# Reading an antibody interface on a 4Fe-4S ferredoxin-type protein

The surface this antibody covers combines a proline-rich loop, neighbouring hydrophobic side chains and a glutamate on a strand. It belongs to a 4Fe-4S ferredoxin-type domain-containing protein from Alphaproteobacteria. Nothing here was measured: all structures and all effects on binding are computed predictions.

Target sequence: MTLERISAEAAASALIVMGALHPADAAGTVVLLGTGPGFWPVFSAAQEYGDGQRDPVDRWSKRVIGAIAANLGAETAFPSDGPPYPPFIAWALASGRFHTSPVGMMVHDQVGLMISLRGALLLPDRIDLPVADAPSPCDSCDAPCTRACPVGALAAGRAYDVDACRGYLDTAAGSACMEAGCAARLACPLSAGAARDPAQSALHMRAFLRR

Starting antibody Fv: VH: DVQLQESGPSLVKPSQTLSLTCSVTGDSITNLKISWIRKFPGNRLEYMGYVNEGGRVVYNPSLKSRISITRDTSKNQYYLDLNSVTTEDTATYYCANLSEAYWGQGTLVTVSA VL: DIVLTQSPATLSVTPGNSVSLSCRASQSGYFALHWYQQKSHESPRLLIKADSELASGIPSRFSGSGSGTDFTLSINSVETEDFGMYFCQQKTFFVLTFGGGTKLEIK

Predicted starting complex, target first:
Amino acid sequence: MTLERISAEAAASALIVMGALHPADAAGTVVLLGTGPGFWPVFSAAQEYGDGQRDPVDRWSKRVIGAIAANLGAETAFPSDGPPYPPFIAWALASGRFHTSPVGMMVHDQVGLMISLRGALLLPDRIDLPVADAPSPCDSCDAPCTRACPVGALAAGRAYDVDACRGYLDTAAGSACMEAGCAARLACPLSAGAARDPAQSALHMRAFLRR
Amino acid sequence: DVQLQESGPSLVKPSQTLSLTCSVTGDSITNLKISWIRKFPGNRLEYMGYVNEGGRVVYNPSLKSRISITRDTSKNQYYLDLNSVTTEDTATYYCANLSEAYWGQGTLVTVSA
Amino acid sequence: DIVLTQSPATLSVTPGNSVSLSCRASQSGYFALHWYQQKSHESPRLLIKADSELASGIPSRFSGSGSGTDFTLSINSVETEDFGMYFCQQKTFFVLTFGGGTKLEIK
């Protein structure tokens, strides 16, 4: 079992390996999967997109990642599992491919702030993993993410003001965020690496605002 | 209703192999995860291993050198083999689906000369 | 592996009184803590799942609490049917462990 094999299995469904780690207190390996470039054409053709049911990306993720896990002899964890909830933030940071950004959200070395973690593969053995010790990309960045939110819900040195964001999204002025995604996430220079389709962003924004 | 039933010999001699069967009714074992668990005379419980819906087996590392868990989907049965037993293997043996909290009734196996 | 330490090993109680049983994990982690009851000659019976959720058919005098490393099973107004062994259990990834048990007996 290699990380290259896992990455190839994920890529068949337009998923990428966002990071991997050996848990400190258990034998084994955690491999984090998320959406990458080319996701939207694959997902928008899937049964979950078109069936009119709730949480289509979560349901798609469970089916697709479940199938990958079955092929690899792995088990799965999903952000929606719980309680107890899988510690995806702690796993992401421990992988060395995620860092805390100036606005408090995680930033990824490939997709910037356009992070959509869909699940994890849990392997019983410690597989070889690349060294991931690069410093935060934000150390040398001008932090445009801290200035991009139209209502200041995401700003440097502040807790995310979820209520201010949701209130703005309910107004006509907030339609740009609802259709194109979070302005702070878009402002990150690394977010281009996600090649994020605006339709995907709109779907995530609707799920965030509520159903 | 899923039901689990352990069966096998109640007496095994030291150095022999302890072999048990878990028979399942009410669902196909291809839809179930089953764990083997034993309770020693001092009421201590020990997880021995499990097999998932696809047939992947994971063993307790403390037993890995002498345990084998298998299944036969056509008979809807699981099997436990424990090699080279000693009197310290005397226990009540259970098969269980821990996620749905289904337990067999348990079978006492005594290891004695 | 996460070691579960239960205390006390034996707890003597007069029916009608309330008790608390302790389960301490050697470290915190991604796991749910479950509680089982086992009476003589019976299979273990799930009481509490996922730290605090009462299992189906379990009387409301049972409750679970705690998080991280410290977990408690509480029994309000112990009844004679409650005497027996109590075990905590967790699964972390592929490793399942049980606590050593607490025997609840009549005083």

Numbering runs sequentially along each chain, and antibody residues are marked heavy or light.

At the start, heavy Lys33 and light Lys91 form salt bridges with target Glu75, and heavy Tyr50 hydrogen-bonds to it. Light Tyr30 and Ala32 meet the target's proline-rich loop, light Phe93 and Phe94 flank target Leu122, and heavy Arg56 touches target Pro124. Each variant is compared with the template, the best design up to that point.

## Heavy Arg56Gly

Is heavy Arg56Gly predicted to favour binding or disfavour it?

Result: It disfavours it, strongly.

In CDR-H2, the arginine rests against target Pro124. With glycine, the complex cannot be modelled reliably. Losing the side chain and loosening the backbone may both contribute. The template keeps arginine.

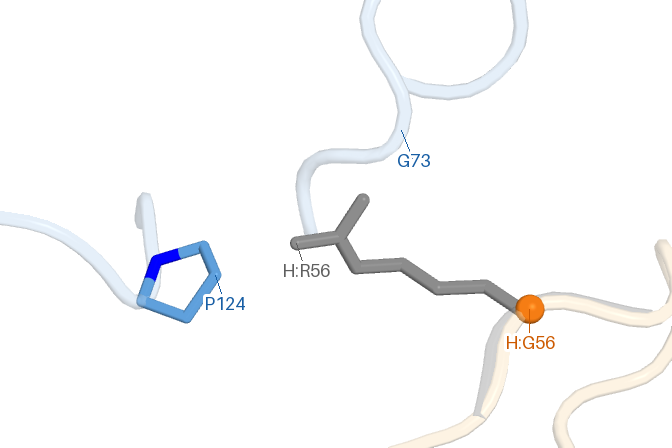
Heavy Arg56Gly is laid onto the template's pose near target Gly73 and Pro124, with the old side chain gray, the new residue orange and the target blue. In every panel, a dashed line is a polar contact in that particular model; the text follows the consensus of the predictions, so the two can differ.

## Heavy Arg56His

Where does heavy Arg56His belong: stronger binder, weaker binder, or no change?

Result: Stronger binder, by prediction.

Histidine trades the contact with target Pro124 for one with target Gly73. Glycine leaves its backbone exposed, and a compact ring may settle there more readily than a long, flexible arginine. This variant becomes the template.

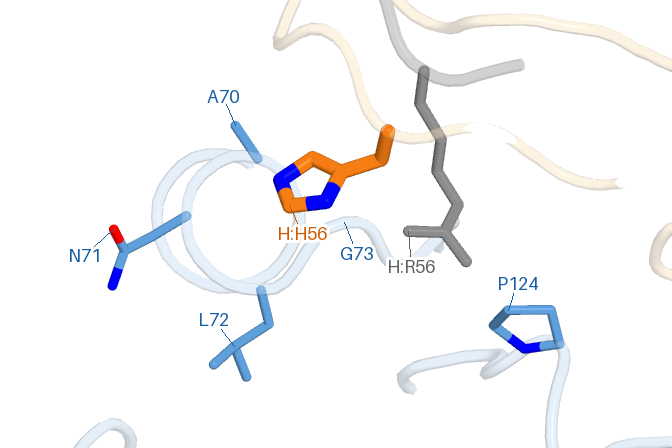
Heavy Arg56His is shown with target Ala70, Asn71, Leu72, Gly73 and Pro124.

## Light Phe93Leu

Does the light Phe93Leu variant lose affinity for the target?

Result: Yes, the predicted loss is large.

This CDR-L3 phenylalanine nestles among target Pro23, Ala26, Val30 and Leu122. With leucine, no dependable binding arrangement emerges. Leucine is also hydrophobic, so the site probably needs the ring's size and shape. Phenylalanine stays.

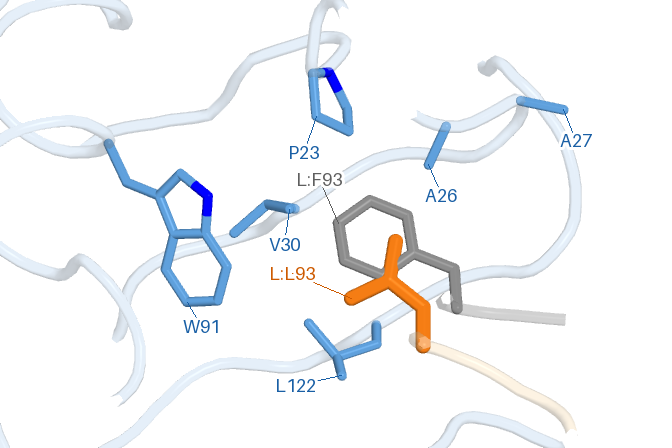
Light Phe93Leu is shown with target Pro23, Ala26, Val30, Trp91 and Leu122.

## Light Thr92Tyr

Up, down, or flat: how does light Thr92Tyr affect predicted binding?

Result: Up.

Threonine at this CDR-L3 position makes no lasting contact. Tyrosine lies against target Asp25 and Ala26 and hydrogen-bonds to Asp25, so its reach seems to recruit more of the target. Heavy His56 also picks up target Leu72. The change is carried forward.

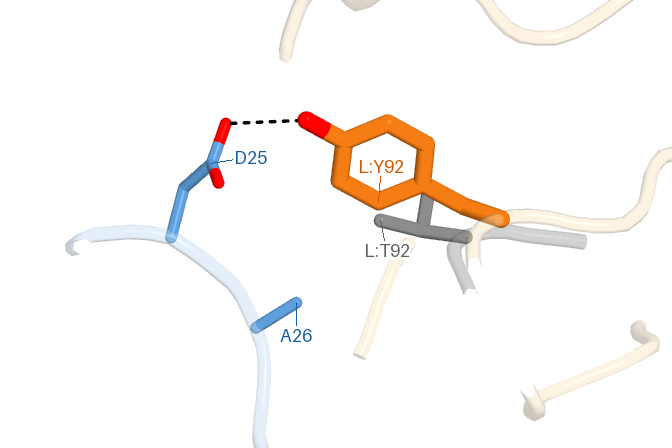
Light Thr92Tyr is shown beside target Asp25 and Ala26.

## Light Tyr92Gln

What happens to binding in the light Tyr92Gln variant?

Result: It is predicted to fall sharply.

Glutamine only grazes target Asp25, losing both the hydrogen bond and the contact with target Ala26. Being able to donate a hydrogen bond appears insufficient without the ring's broad surface. Tyrosine stays.

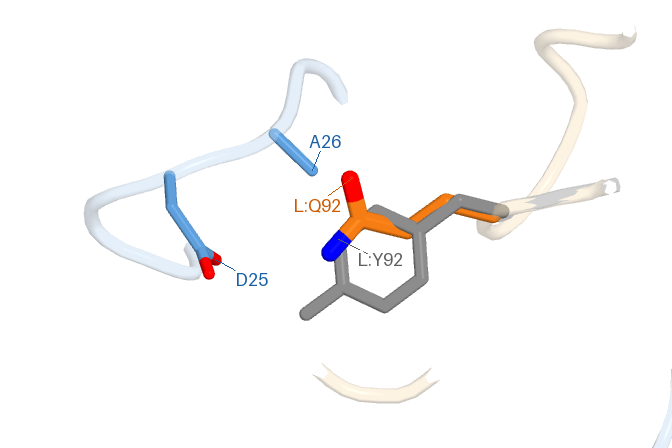
Light Tyr92Gln is shown beside target Asp25 and Ala26.

## Light Ser28Arg

Does light Ser28Arg favour binding or disfavour it?

Result: It disfavours it, according to the model.

Neither serine nor arginine at this CDR-L1 position engages the target consistently, so the contacts do not explain the decline. The template keeps serine.

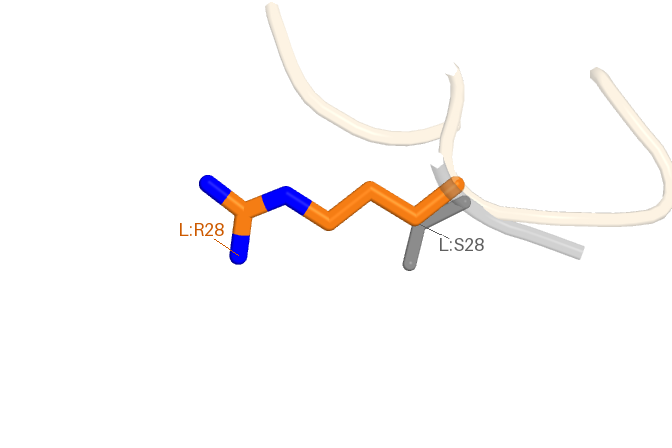
Light Ser28Arg is shown with no target residue close enough to draw.

## Light Tyr30Leu

Would you sort light Tyr30Leu as a stronger binder, a weaker binder, or no change?

Result: A much weaker predicted binder.

The CDR-L1 tyrosine lies along target Tyr85, Pro86 and Pro87, whereas leucine merely brushes target Pro84. Aromatic faces stack well against proline rings, which a branched side chain probably cannot imitate. The change is dropped.

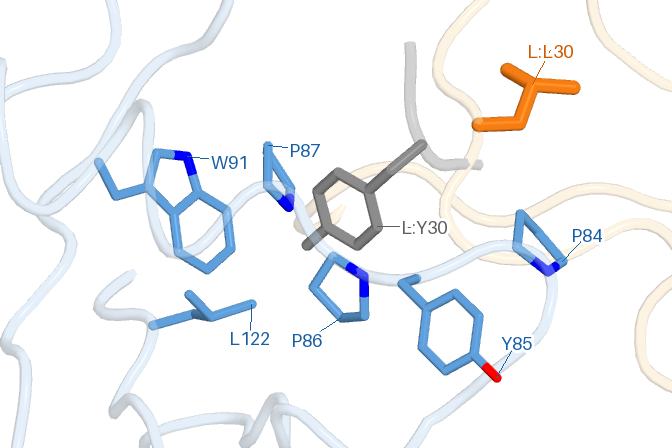
Light Tyr30Leu is shown with target Pro84, Tyr85, Pro86, Pro87, Trp91 and Leu122.

## Light Val95Asp

Does the light Val95Asp variant lose affinity?

Result: No, it gains predicted affinity.

This CDR-L3 position has no stable target contact before or after. Elsewhere, heavy Asn52 gains a hydrogen bond to the backbone of target Ala70. The effect may be indirect, but the contacts do not show how it arises. Aspartate joins the template.

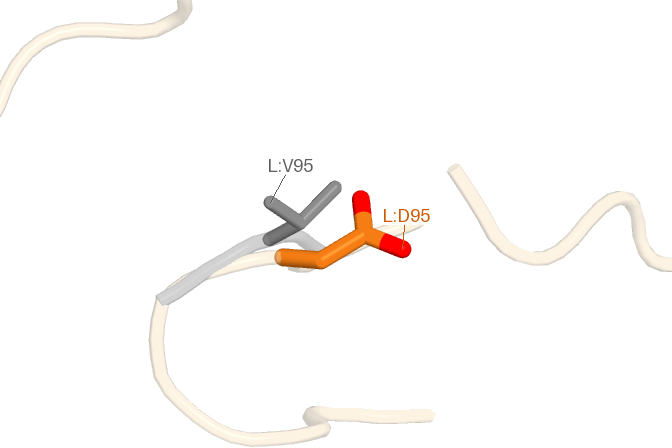
Light Val95Asp is shown with no target residue close enough to draw.

## Heavy Asn52Ser and light Tyr30Trp

Do heavy Asn52Ser and light Tyr30Trp together send modelled binding up, down, or leave it flat?

Result: Up.

Light Tyr30 touches target Pro86, Pro87 and Trp91 in the template. Tryptophan keeps these, adds target Ala77, Pro84, Tyr85 and Leu122, and hydrogen-bonds to the Pro84 backbone. In CDR-H2, serine gives up the bond to target Ala70, heavy His56 loses a bond to the backbone of target Asn71, and heavy Val58 gains target Pro124.

The larger ring is a plausible source of the gain, but this variant cannot separate the two changes. Both are carried forward.

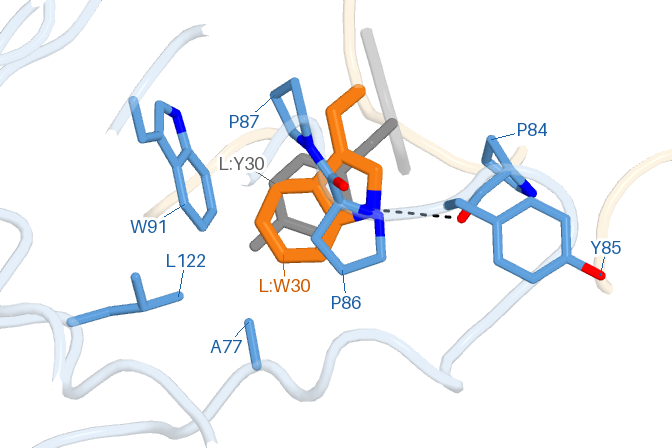
Light Tyr30Trp is shown with target Ala77, Pro84, Tyr85, Pro86, Pro87, Trp91 and Leu122.

## Light Tyr92Arg

What happens to predicted binding with light Tyr92Arg?

Result: It goes down.

Arginine still touches target Asp25, but hydrogen-bonds to its backbone and leaves target Ala26 uncovered. A positive charge looks attractive beside aspartate, yet no salt bridge appears. Tyrosine's fit seems to matter more, and it stays.

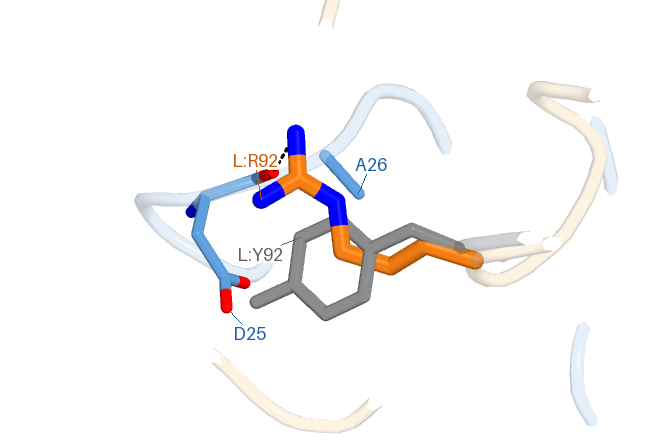
Light Tyr92Arg is shown beside target Asp25 and Ala26.

## Light Phe93Leu in the current template

In this background, does light Phe93Leu favour binding or disfavour it?

Result: It is predicted to disfavour it.

Leucine holds on to target Pro23 and Leu122 but loses phenylalanine's contacts with target Ala26, Val30 and Trp91, suggesting an underfilled site. A new salt bridge between heavy Lys64 and target Asp125 does not make up the difference. The setback is milder than before, perhaps because the surrounding interface offers more support. Phenylalanine stays.

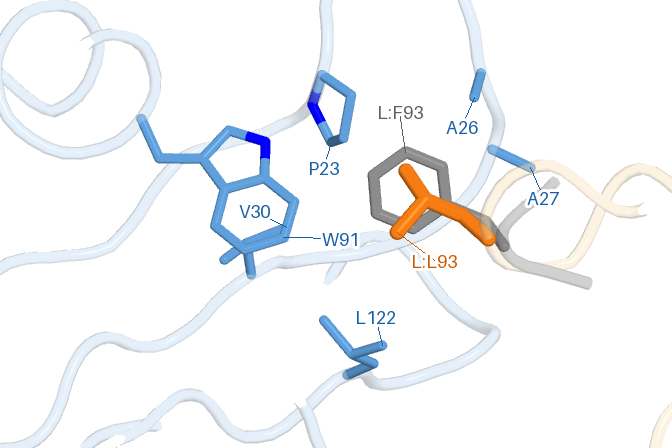
Light Phe93Leu is shown with target Pro23, Ala26, Val30, Trp91 and Leu122.

## Heavy Lys33Thr and light Trp30Tyr

Which bin suits heavy Lys33Thr with light Trp30Tyr: stronger binder, weaker binder, or no change?

Result: Weaker binder, by a wide predicted margin.

In CDR-H1, the short, neutral threonine loses lysine's salt bridge to target Glu75. Light Tyr30 keeps target Tyr85, Pro86, Pro87 and Trp91, but gives up target Ala77, Leu122 and Pro84, including the backbone hydrogen bond. Either change could be costly, and neither is kept.

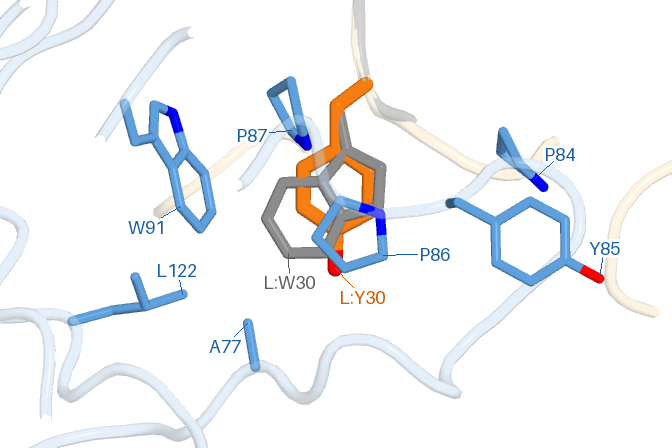
Light Trp30Tyr is shown with target Ala77, Pro84, Tyr85, Pro86, Pro87, Trp91 and Leu122.

## Light Phe93Val and Phe94Leu

Does the variant with light Phe93Val and Phe94Leu lose affinity?

Result: Yes, much of its predicted affinity is lost.

Light Val93 retains target Pro23 and Ala26 but no longer reaches Val30, Trp91 or Leu122. Light Leu94 retains target Glu75, Leu122 and Pro124 but loses Leu123. Light Trp30 also parts from target Ala77, and light Tyr92 loses its hydrogen bond to target Asp25.

New contacts do not compensate: heavy Lys64 pairs with target Asp125, while light Gln27 and Asp95 touch target Asp25 and Ala26, respectively. Shrinking both CDR-L3 rings probably unsettles the fit, though their shares are unknown. Both phenylalanines stay.

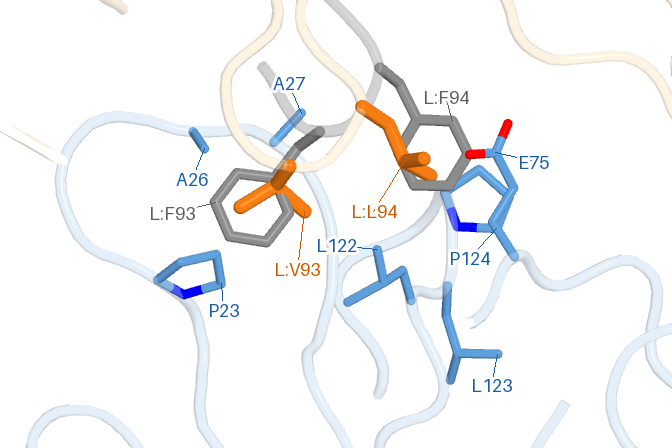
Light Phe93Val and Phe94Leu are shown with target Pro23, Ala26, Glu75, Leu122, Leu123 and Pro124.

## Light Trp30Tyr

Up, down, or flat: how does light Trp30Tyr alone affect predicted binding?

Result: Down.

Tyrosine again covers target Tyr85, Pro86, Pro87 and Trp91 while losing Ala77, Leu122 and Pro84 with its hydrogen bond. This isolates an advantage for tryptophan, which stays. The drop is smaller than when heavy Lys33Thr accompanies it, suggesting that the lysine's salt bridge matters too.

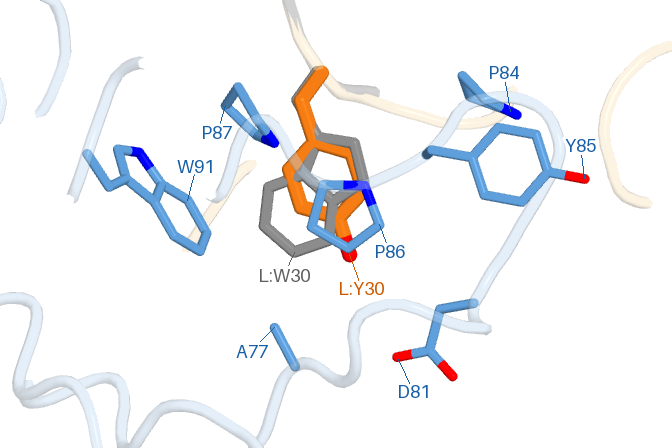
Light Trp30Tyr is shown with target Ala77, Asp81, Pro84, Tyr85, Pro86, Pro87 and Trp91.

## Light Tyr92Glu

What happens to binding in the light Tyr92Glu variant?

Result: It is expected to drop steeply.

Tyrosine covers target Asp25 and Ala26 and hydrogen-bonds to Asp25. With glutamate, the model finds no trustworthy placement for the antibody. Repulsion from Asp25 may contribute, but neutral glutamine also fares badly, so losing the ring may be reason enough. Tyrosine stays.

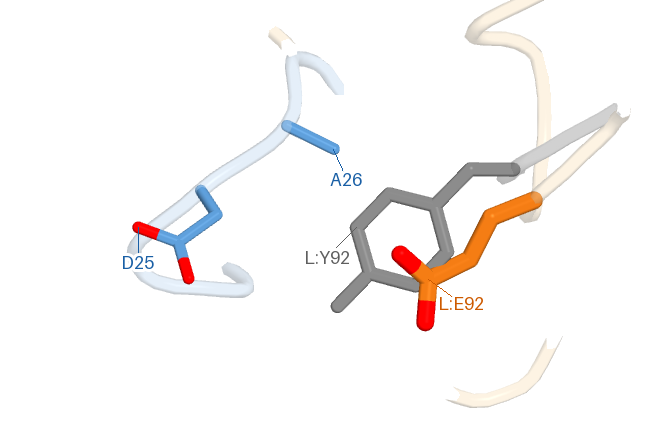
Light Tyr92Glu is shown beside target Asp25 and Ala26.

## What this target wants from a binder

The best design overall carries heavy Asn52Ser and Arg56His with light Tyr30Trp, Thr92Tyr and Val95Asp. It is predicted to bind far better than the starting antibody, and its interface is modelled with confidence.

Final sequence: VH: DVQLQESGPSLVKPSQTLSLTCSVTGDSITNLKISWIRKFPGNRLEYMGYVSEGGHVVYNPSLKSRISITRDTSKNQYYLDLNSVTTEDTATYYCANLSEAYWGQGTLVTVSA VL: DIVLTQSPATLSVTPGNSVSLSCRASQSGWFALHWYQQKSHESPRLLIKADSELASGIPSRFSGSGSGTDFTLSINSVETEDFGMYFCQQKYFFDLTFGGGTKLEIK

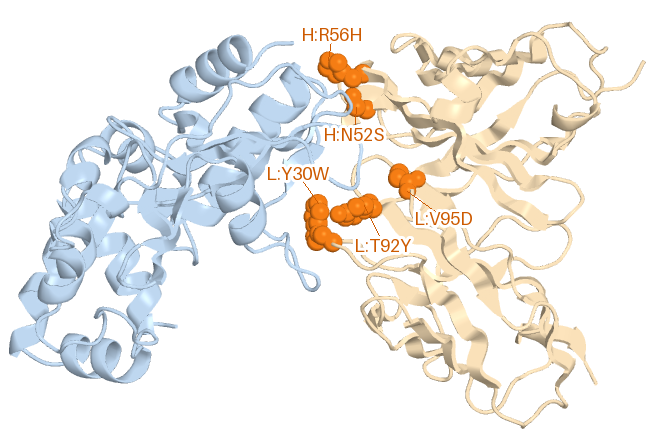
The whole final complex is shown with the target pale blue, the binder pale orange and the side chains that differ from the start as orange spheres.

The predictions favour large aromatic side chains on the light chain: tryptophan at 30 against the target's proline-rich loop, tyrosine at 92 over target Asp25 and Ala26, and phenylalanine at 93 in the hydrophobic site around target Val30. Light Phe94 extends the coverage to target Leu123 and Pro124, although it is never changed alone.

They also favour histidine at heavy 56, beside target Leu72 and Gly73, and keeping heavy Lys33 paired with target Glu75. Heavy Tyr50 and light Lys91 engage the same glutamate but are untested. Light Asp95 helps for unclear reasons, and heavy Ser52 has no demonstrated benefit of its own.

The changes to avoid, on these predictions, are glycine at heavy 56, arginine at light 28, smaller side chains at light 30 or 93, and flexible polar or charged replacements for light Tyr92.